Engineer: The target is the flagellar protein FliT from Eubacteriales: MIELANKYKDISLDIINKLKNKDIEEINELLDIRQNILDDVTNSKQFKDILLKENILNIDETIKSLVKEQIESKKEEIKEHNRSKKASMSYINIGKENLNIFNKKV

The starting antibody Fv is: VH: QVQLQQPGTELVNPGASLKMSCKTSGYPFRNFFLHWVKQTPGQGLEWIGAILPKIDFISYSQKFKGKATLTTDTSSSTAYMQLSSLTSEDSAVYYCARSAHDDDHYWGQGTSVTVSS VL: QIVLTQSPSSLAVSVGEKVTLSCKSSQSLYDEVYGKDRLAWYQQKSGRSPKLLLHWASTRESGVPDRFTGSGSGTDFTLTISSVKAEDLAVYYCQQQNLEPLTFGGGTKLEIK

Predicted complex (target, then binder):
Amino acid sequence: MIELANKYKDISLDIINKLKNKDIEEINELLDIRQNILDDVTNSKQFKDILLKENILNIDETIKSLVKEQIESKKEEIKEHNRSKKASMSYINIGKENLNIFNKKV
Amino acid sequence: QVQLQQPGTELVNPGASLKMSCKTSGYPFRNFFLHWVKQTPGQGLEWIGAILPKIDFISYSQKFKGKATLTTDTSSSTAYMQLSSLTSEDSAVYYCARSAHDDDHYWGQGTSVTVSS
Amino acid sequence: QIVLTQSPSSLAVSVGEKVTLSCKSSQSLYDEVYGKDRLAWYQQKSGRSPKLLLHWASTRESGVPDRFTGSGSGTDFTLTISSVKAEDLAVYYCQQQNLEPLTFGGGTKLEIK
């Protein structure tokens, strides 16, 4: 249980690091793995309690904030390229993930 | 689309080791738990363990610690289970299965292992 | 570990009959985080791998006919087949996913007369 929670936290921190470095390609994979852990974990209450002690709510809020910044940054970049008529776009594919581990619908 | 392919039969000698494969296709292999299950005639189904390849996380049933070893080769999207020090009690059908939170839950067709002298 | 006891061990019925299969757990399977019971039902036809029918005790998998329904909570669970078809000849297993090791019931063999 503790080992899996530590790996879950490590993935979440890796997402933060990759968002800060604009390494967008792997983020969707890491979010999928987080969700697959949540869906398959046994003793879900114990797992939730361990994650709360590891400050996961603040980590999730940081991820949410960085995702929002990345989206806004891409919008500004697109506007600048449209003004110069040189626009080339790449979009972050994060829209299928629920970033709140306790906001999952079953 | 999603497929888990296992060899059909293995005939092995007592005391030997056997490494069996579960070749997967049609999904992102590294991102999902893969489970192994033993089925003996008349004794039902027993969970052996699970592996999540991307994070190198492995969980074993206490009964199978020391008997089973789970590994993967992500370049070929293949999971392996090695059984050590085989006895007649290891004669069974062994399944790999992808456990998932959605509608898709896929099992291999099973490997029938017979341990005989 | 959690023990699942299935009953009956076998039964034989005619096509069109209603069948009720029992699974009883030694511990509650209720997951308070998800608000549901972590019990699955599998169908296994001879020579084949198990096929998932239901999870969360009552949630039918895609492609599973409406005649299969799951009910119950806590420690007592039921699989009902409202009108049995010839293709329903199989062994039915329940499985719990609440605590490791994951465990299966002993199975109920359904035969068609």
């Amino acid at each position: 249980m503790i080992e899996l929670a530590n790996k879950y936290k490590d993935i979440s921190l890796d997402i933060i690091n990759k968002l800060k470095n604009k390494d967008i390609e792997e983020i969707n994979e890491l979010l999928d793995i987080r969700q697959n852990i949540l869906d398959d974990v046994t003793n879900s209450k114990q797992f939730k309690d361990i994650l709360l002690k590891e400050n996961i709510l603040n980590i999730d809020e940081t991820i949410k904030s960085l995702v929002k910044e990345q989206i806004e940054s891409k919008k500004e970049e697109i506007k600048e390229h449209n003004r110069s008529k040189k626009a080339s776009m790449s979009y972050i594919n994060i829209g299928k993930e629920n970033l709140n581990i306790f906001n999952k619908k079953v | 689309q999603v497929q888990l392919q296992q060899p059909g039969t293995e005939l092995v000698n007592p005391g030997a080791s056997l490494k069996m494969s579960c070749k997967t296709s049609g999904y992102p292999f590294r991102n999902f738990f893969l489970h192994w299950v033993k089925q003996t005639p008349g004794q039902g189904l027993e969970w052996i363990g699970a592996i999540l390849p991307k994070i190198d996380f492995i969980s074993y049933s206490q009964k199978f610690k020391g008997k089973a070893t789970l590994t993967t080769d992500t370049s070929s999207s293949t999971a392996y289970m090695q059984l050590s020090s085989l006895t007649s009690e290891d004669s069974a059908v062994y399944y790999c299965a992808r456990s998932a939170h959605d509608d898709d839950h896929y099992w291999g067709q099973g490997t029938s292992v017979t341990v005989s002298s | 570990q959690i023990v699942l006891t299935q009953s009956p061990s076998s039964l034989a019925v005619s096509v069109g009959e209603k069948v009720t299969l029992s699974c009883k757990s030694s511990q509650s399977l209720y997951d308070e985080v998800y608000g549901k019971d972590r019990l699955a039902w599998y169908q296994q036809k001879s020579g084949r791998s198990p096929k998932l029918l239901l999870h969360w005790a009552s949630t039918r998998e895609s492609g599973v006919p409406d005649r299969f329904t799951g009910s119950g909570s806590g420690t007592d669970f039921t699989l009902t087949i409202s009108s049995v078809k010839a293709e329903d000849l199989a062994v039915y297993y329940c499985q719990q996913q609440n605590l490791e090791p994951l465990t299966f019931g002993g199975g109920t063999k359904l035969e068609i007369k």

Where do they meet?

Analyst: Nothing here is measured; structures and binding effects alike are computed predictions. HC and LC mark the antibody's heavy and light chains, unprefixed residues are FliT's, and numbering is sequential along each chain. The HC loops cover two helical stretches, Glu3 to Ile11 and Glu29 to Asp40, where hydrophobic and acidic side chains mix. The LC meets Leu38 through Lys45, including a short loop.

Engineer: What does HC Phe33Val do?

Analyst: Predicted affinity falls sharply. In CDR-H1, HC Phe33 rests against Leu4, Ile37 and Asp40, and valine is probably too short to span them. The mutant has no reliable binding pose.

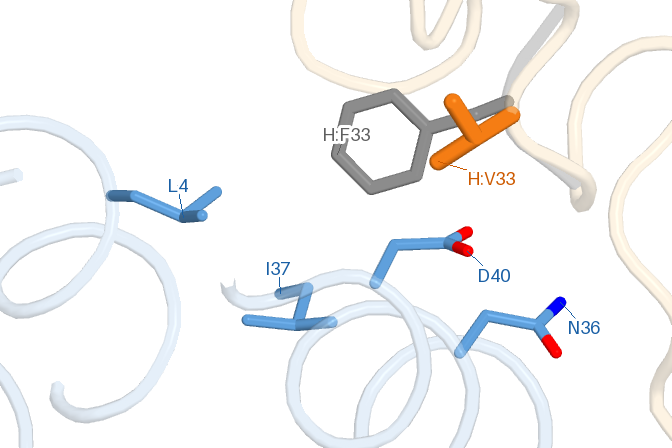
HC Phe33Val is shown near Leu4, Ile37 and Asp40, with the old side chain gray, the new one orange and target residues blue. In every panel, a dashed line is a polar contact in that particular model; a bond that most other predictions lack is treated as absent in the text.

Engineer: And HC His101Tyr with LC Leu99Met?

Analyst: This mutant is expected to be a much weaker binder. HC His101, in CDR-H3, hydrogen-bonds to Asn36 and Asp39, while LC Leu99, in CDR-L3, touches Asn43. The replacements cannot be placed confidently, and neither can be blamed alone.

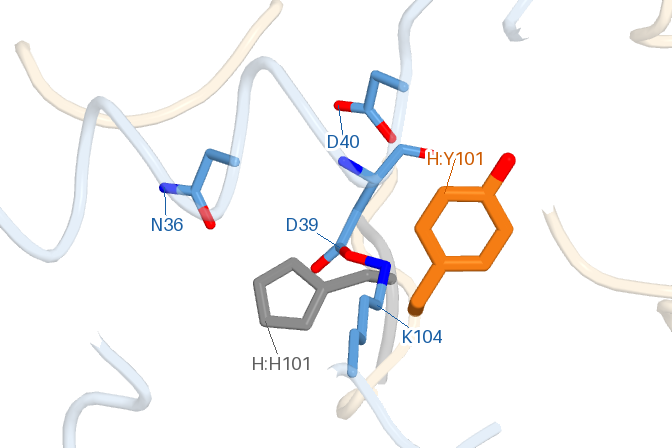
HC His101Tyr is overlaid on the earlier pose beside Asn36 and Asp39.

Engineer: What about HC Leu52Gly and HC Lys54Leu with LC Arg38Pro and LC Trp56Leu?

Analyst: The modelled interaction gets far weaker, with no dependable pose. The changes remove side chains that touch Ile33 and Ile37, pair with Glu26, and hydrogen-bond to Asp39 and Ser44. Only LC Trp56 has no stable contact to lose.

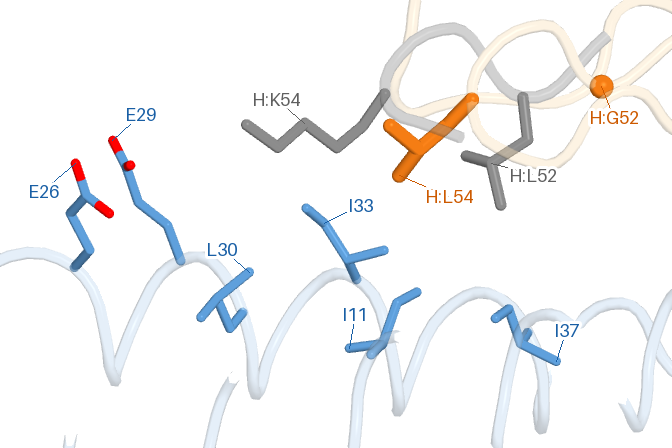
HC Lys54Leu and HC Leu52Gly appear with Glu26, Ile33 and Ile37.

Engineer: And LC Arg38Pro alone?

Analyst: Predicted affinity falls. This CDR-L1 arginine donates hydrogen bonds to Ser44 and the Asp39 backbone, which proline cannot do. The antibody shifts, gaining some contacts but losing those from HC His101 to Asn36 and LC Asp31 to Ser44.

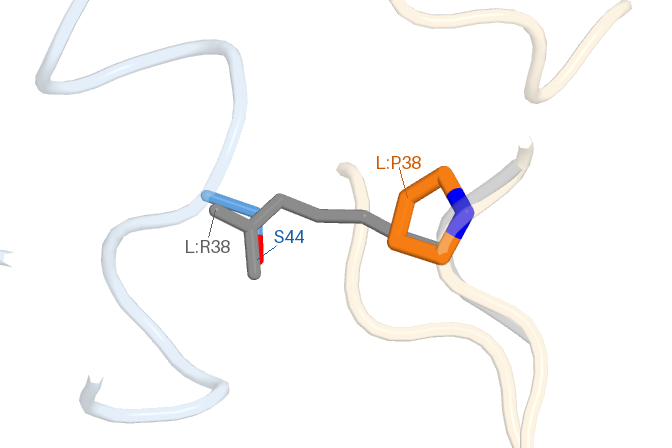
LC Arg38Pro is shown near Ser44, with the old binder overlaid on the new pose.

Engineer: How do HC Arg30Asn and HC Asp102Asn fare together?

Analyst: The mutant is predicted to bind more tightly and becomes the working design. Neither position holds FliT steadily before or after, but neighboring HC Asn31 gains a hydrogen bond to Glu29, while HC His101 loses packing against Asn36. Removing a negative charge near an acidic helix may help, though the contacts leave the cause unclear.

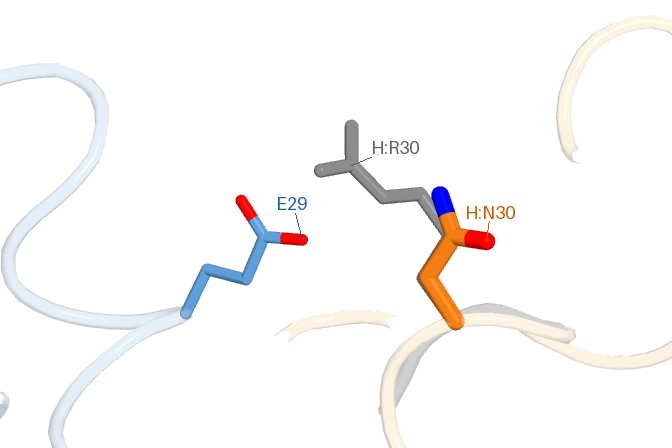
HC Arg30Asn is drawn beside Glu29.

Engineer: What happens with HC His101Arg?

Analyst: Predicted affinity rises, and the change is kept. Histidine's hydrogen bonds to Asn36 and Asp39 give way to a salt bridge with Asp39, and HC His35 gains a hydrogen bond to Asp40. A long, positive side chain seems to suit this acidic surface.

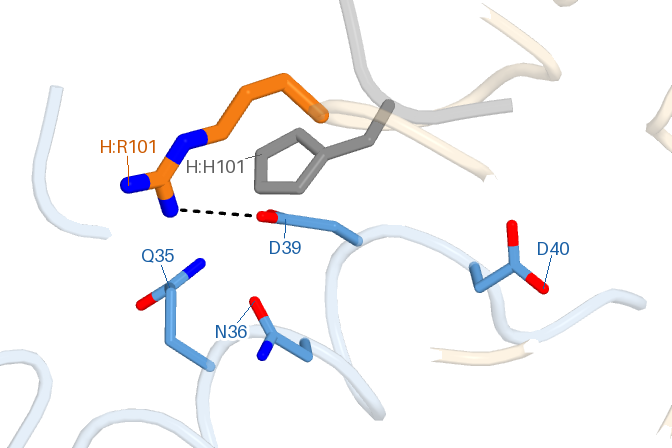
HC His101Arg appears with Gln35, Asn36, Asp39 and Asp40.

Engineer: Take HC Phe32Tyr, HC Arg101Lys, LC Arg38Gly and LC Gln97Asn.

Analyst: That combination is predicted to bind much more weakly. HC Lys101 only grazes Asp39, losing the salt bridge, and LC Gly38 gives up arginine's light contacts. HC Tyr32 still meets Asn36 and LC Asn97 reaches Val41, but the pose moves and CDR-L1 trades several contacts for new ones with Lys48. No single cause is isolated.

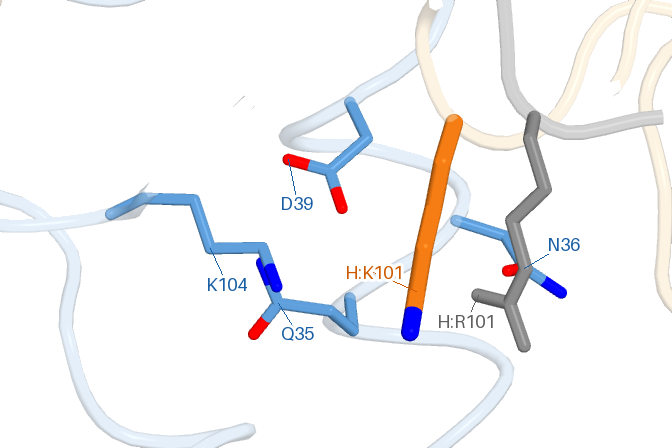
HC Arg101Lys is shown with Gln35, Asn36 and Asp39.

Engineer: And HC Phe57Lys with LC Leu99Ser?

Analyst: Predicted affinity falls steeply, and no trustworthy pose emerges. In CDR-H2, HC Phe57 lies against Glu3, Leu4 and Lys7, while LC Leu99 touches Asn43. Making both polar plausibly costs packing in two separate places.

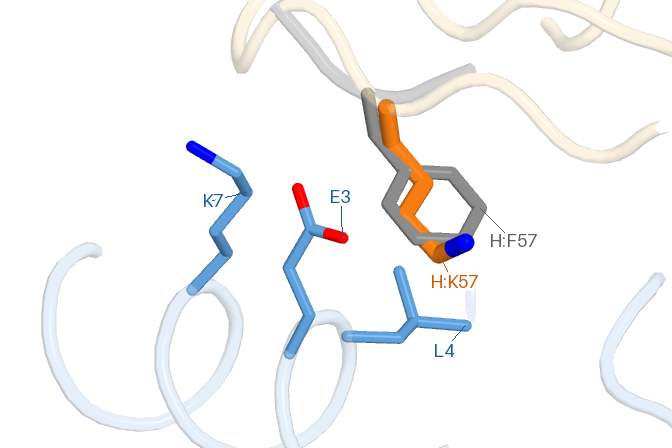
HC Phe57Lys is overlaid on the earlier pose near Glu3, Leu4 and Lys7.

Engineer: What does HC Phe33Asn give?

Analyst: The modelled interaction gets weaker. Asparagine hydrogen-bonds to Asp40, but the packing against Leu4 and Ile37 goes, as does the bond from HC His35 to Asp40. As with valine, a smaller side chain apparently cannot replace the ring.

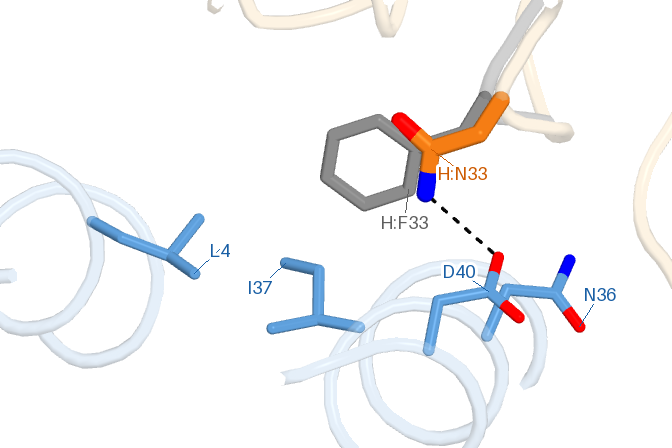
HC Phe33Asn appears among Leu4, Ile37 and Asp40.

Engineer: How about LC Leu99Ser with LC Glu100Lys?

Analyst: A far weaker binder is expected. The original CDR-L3 residues sit against Asn43 and Thr42 in FliT's loop, and the mutant's pose is uncertain. Lost bulk, reversed charge or both could be responsible.

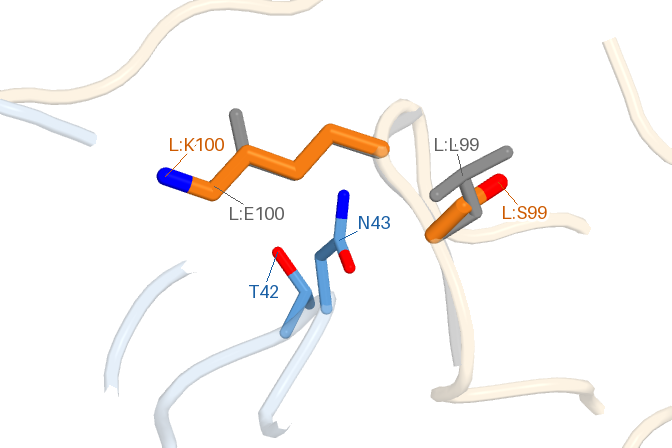
LC Glu100Lys and LC Leu99Ser are overlaid on the earlier pose beside Thr42 and Asn43.

Engineer: And HC Asn102Phe with LC Val33Ala?

Analyst: Predicted affinity falls a long way. LC Ala33 keeps valine's contact with Ser44 but loses Lys45, and HC Phe102 finds no steady partner where asparagine brushes Asp39. LC Arg38 gains a bond to the Asp39 backbone, so the contacts hardly explain so large a drop.

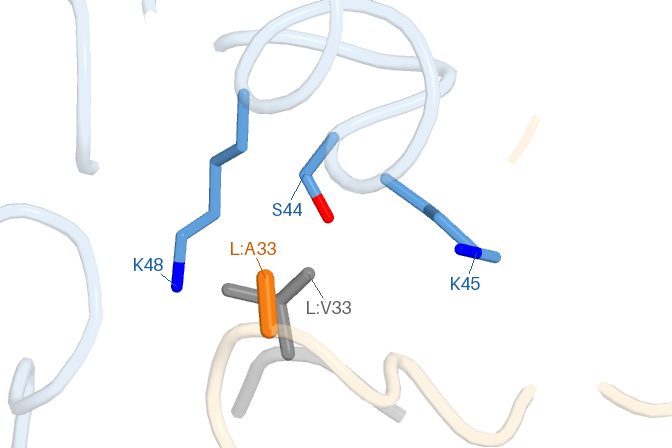
LC Val33Ala is drawn with Ser44, Lys45 and Lys48.

Engineer: What about HC Phe32Tyr, HC Asp56Gly and HC Ser99Lys with LC Tyr34Arg?

Analyst: The modelled interaction gets stronger, and all four enter the working design. LC Arg34 keeps tyrosine's hydrogen bond to the Leu38 backbone and swaps packing against Ser44 and Lys104 for bonds to Ser44 and the Val41 backbone. LC Arg38 also bonds to the Asp39 backbone. HC Lys99 loses serine's bond to Asp40 but stays nearby, while HC Tyr32 and HC Gly56 leave contacts unchanged. Arginine may suit the carbonyls exposed at the helix end, and added positive charge may help, but the credit cannot be divided.

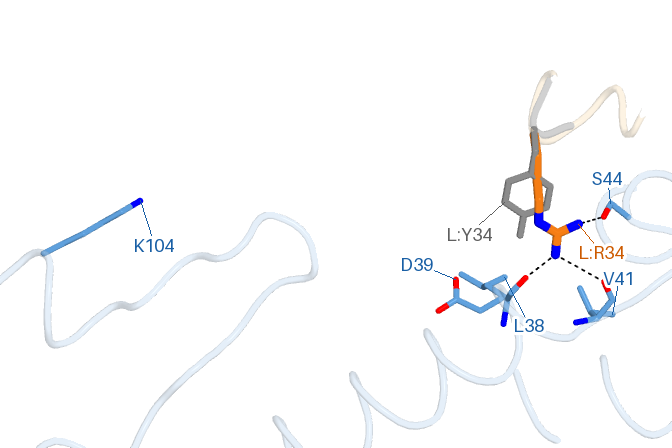
LC Tyr34Arg is shown with Leu38, Val41 and Ser44.

Engineer: Consider HC Lys54Thr, HC Ile55Leu, LC Val33Pro and LC Arg34His.

Analyst: This mutant is predicted to bind more weakly. The HC replacements preserve contacts with Ile33, Lys7 and Ile11, and LC Pro33 adds a backbone bond to Asn103. However, LC His34 bonds only to Leu38, and LC Glu32 leaves Lys45. Histidine's shorter reach is one possible cause.

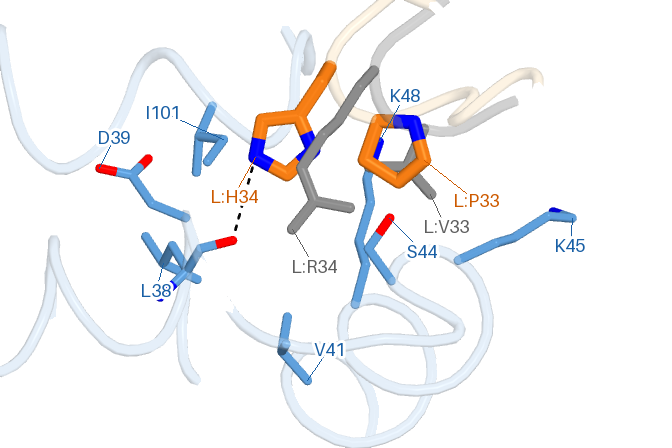
LC Val33Pro and LC Arg34His appear near Leu38, Val41, Ser44 and Lys45.

Engineer: What does HC Phe57Leu do?

Analyst: Predicted affinity falls. Leucine still touches Glu3 and Leu4 but misses Lys7, while HC Phe33 loses Leu4 and HC Ile55 loses Ile11. The ring seems to support the surrounding packing too.

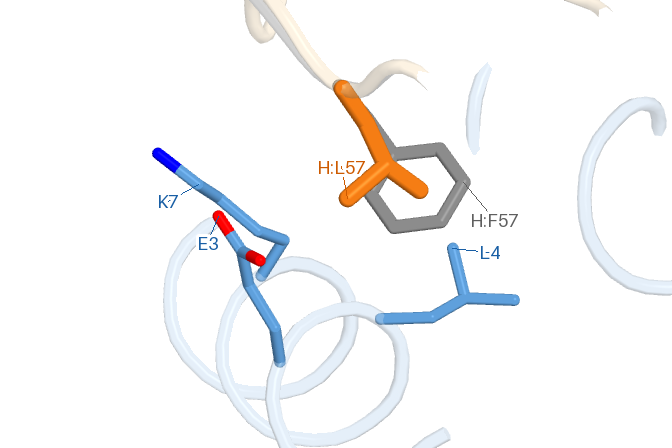
HC Phe57Leu is drawn beside Glu3, Leu4 and Lys7.

Engineer: And HC Phe57Lys with LC Arg38Asn?

Analyst: The pair is expected to make a much weaker binder. HC Lys57 retains only Leu4, the same neighboring packing disappears, and LC Asn38 lacks arginine's bonds to the Asp39 and Val41 backbone. HC Arg101 also loses its bond to Asn36. A new salt bridge from LC Glu32 to Lys45 apparently cannot compensate.

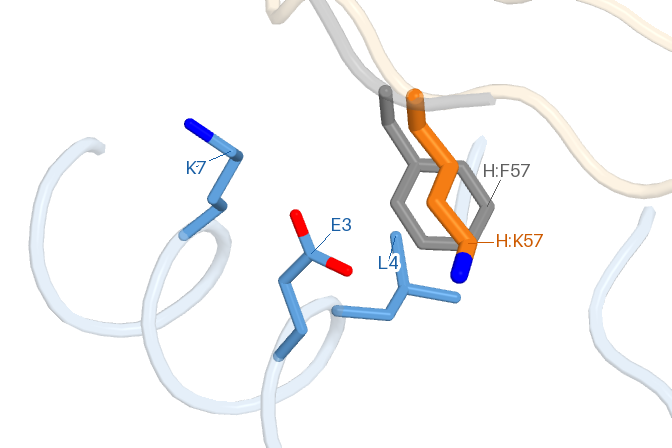
HC Phe57Lys is shown with Glu3, Leu4 and Lys7.

Engineer: What about LC Glu61Val?

Analyst: Predicted affinity is essentially unchanged, so the working design stays. Neither residue at this CDR-L2 position engages FliT steadily, and a new bond from HC Arg101 to the Asp32 backbone brings no evident benefit.

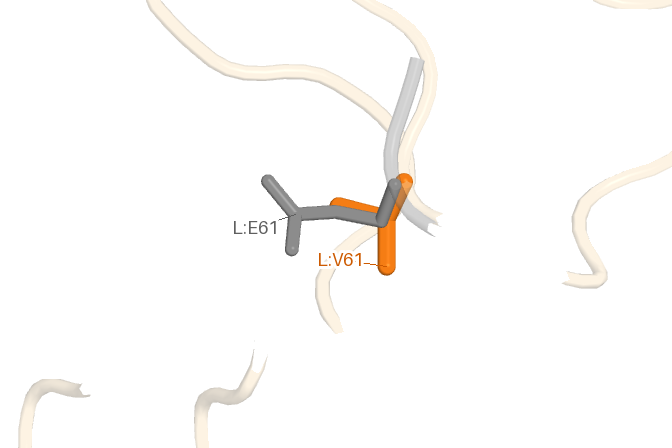
LC Glu61Val is shown with no target residue close enough to draw.

Engineer: Which design comes out best overall?

Analyst: It carries HC Arg30Asn, HC Phe32Tyr, HC Asp56Gly, HC Ser99Lys, HC His101Arg, HC Asp102Asn and LC Tyr34Arg. It has a confidently modelled interface and is predicted to bind far more tightly than the start.

Its sequence is: VH: QVQLQQPGTELVNPGASLKMSCKTSGYPFNNYFLHWVKQTPGQGLEWIGAILPKIGFISYSQKFKGKATLTTDTSSSTAYMQLSSLTSEDSAVYYCARKARNDDHYWGQGTSVTVSS VL: QIVLTQSPSSLAVSVGEKVTLSCKSSQSLYDEVRGKDRLAWYQQKSGRSPKLLLHWASTRESGVPDRFTGSGSGTDFTLTISSVKAEDLAVYYCQQQNLEPLTFGGGTKLEIK

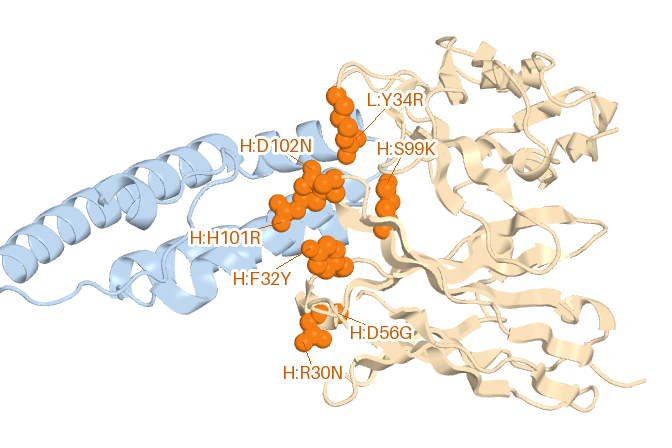
The whole final complex shows FliT in pale blue and the antibody in pale orange, with changed side chains as orange spheres.

Engineer: So what does this target want from a binder?

Analyst: The predictions favor aromatic rings at HC Phe33 and HC Phe57 over the patch around Leu4 and Ile37, with HC Leu52 and HC Ile55 packing alongside. They favor HC Arg101 against the acidic helix, where in the best design it pairs with Asp32, bonds to Asn36 and touches Asp39. At the helix end, they favor long hydrogen-bond donors, LC Arg34 and LC Arg38, reaching the backbone of Leu38, Asp39 and Val41.

LC Val33, LC Leu99 and LC Glu100 look worth keeping against Thr42 through Lys45, although their evidence, like that for LC Arg34, comes only from combined changes. The predictions argue against shrinking either ring, making it polar, or shortening those arginines, even when a new contact appears elsewhere.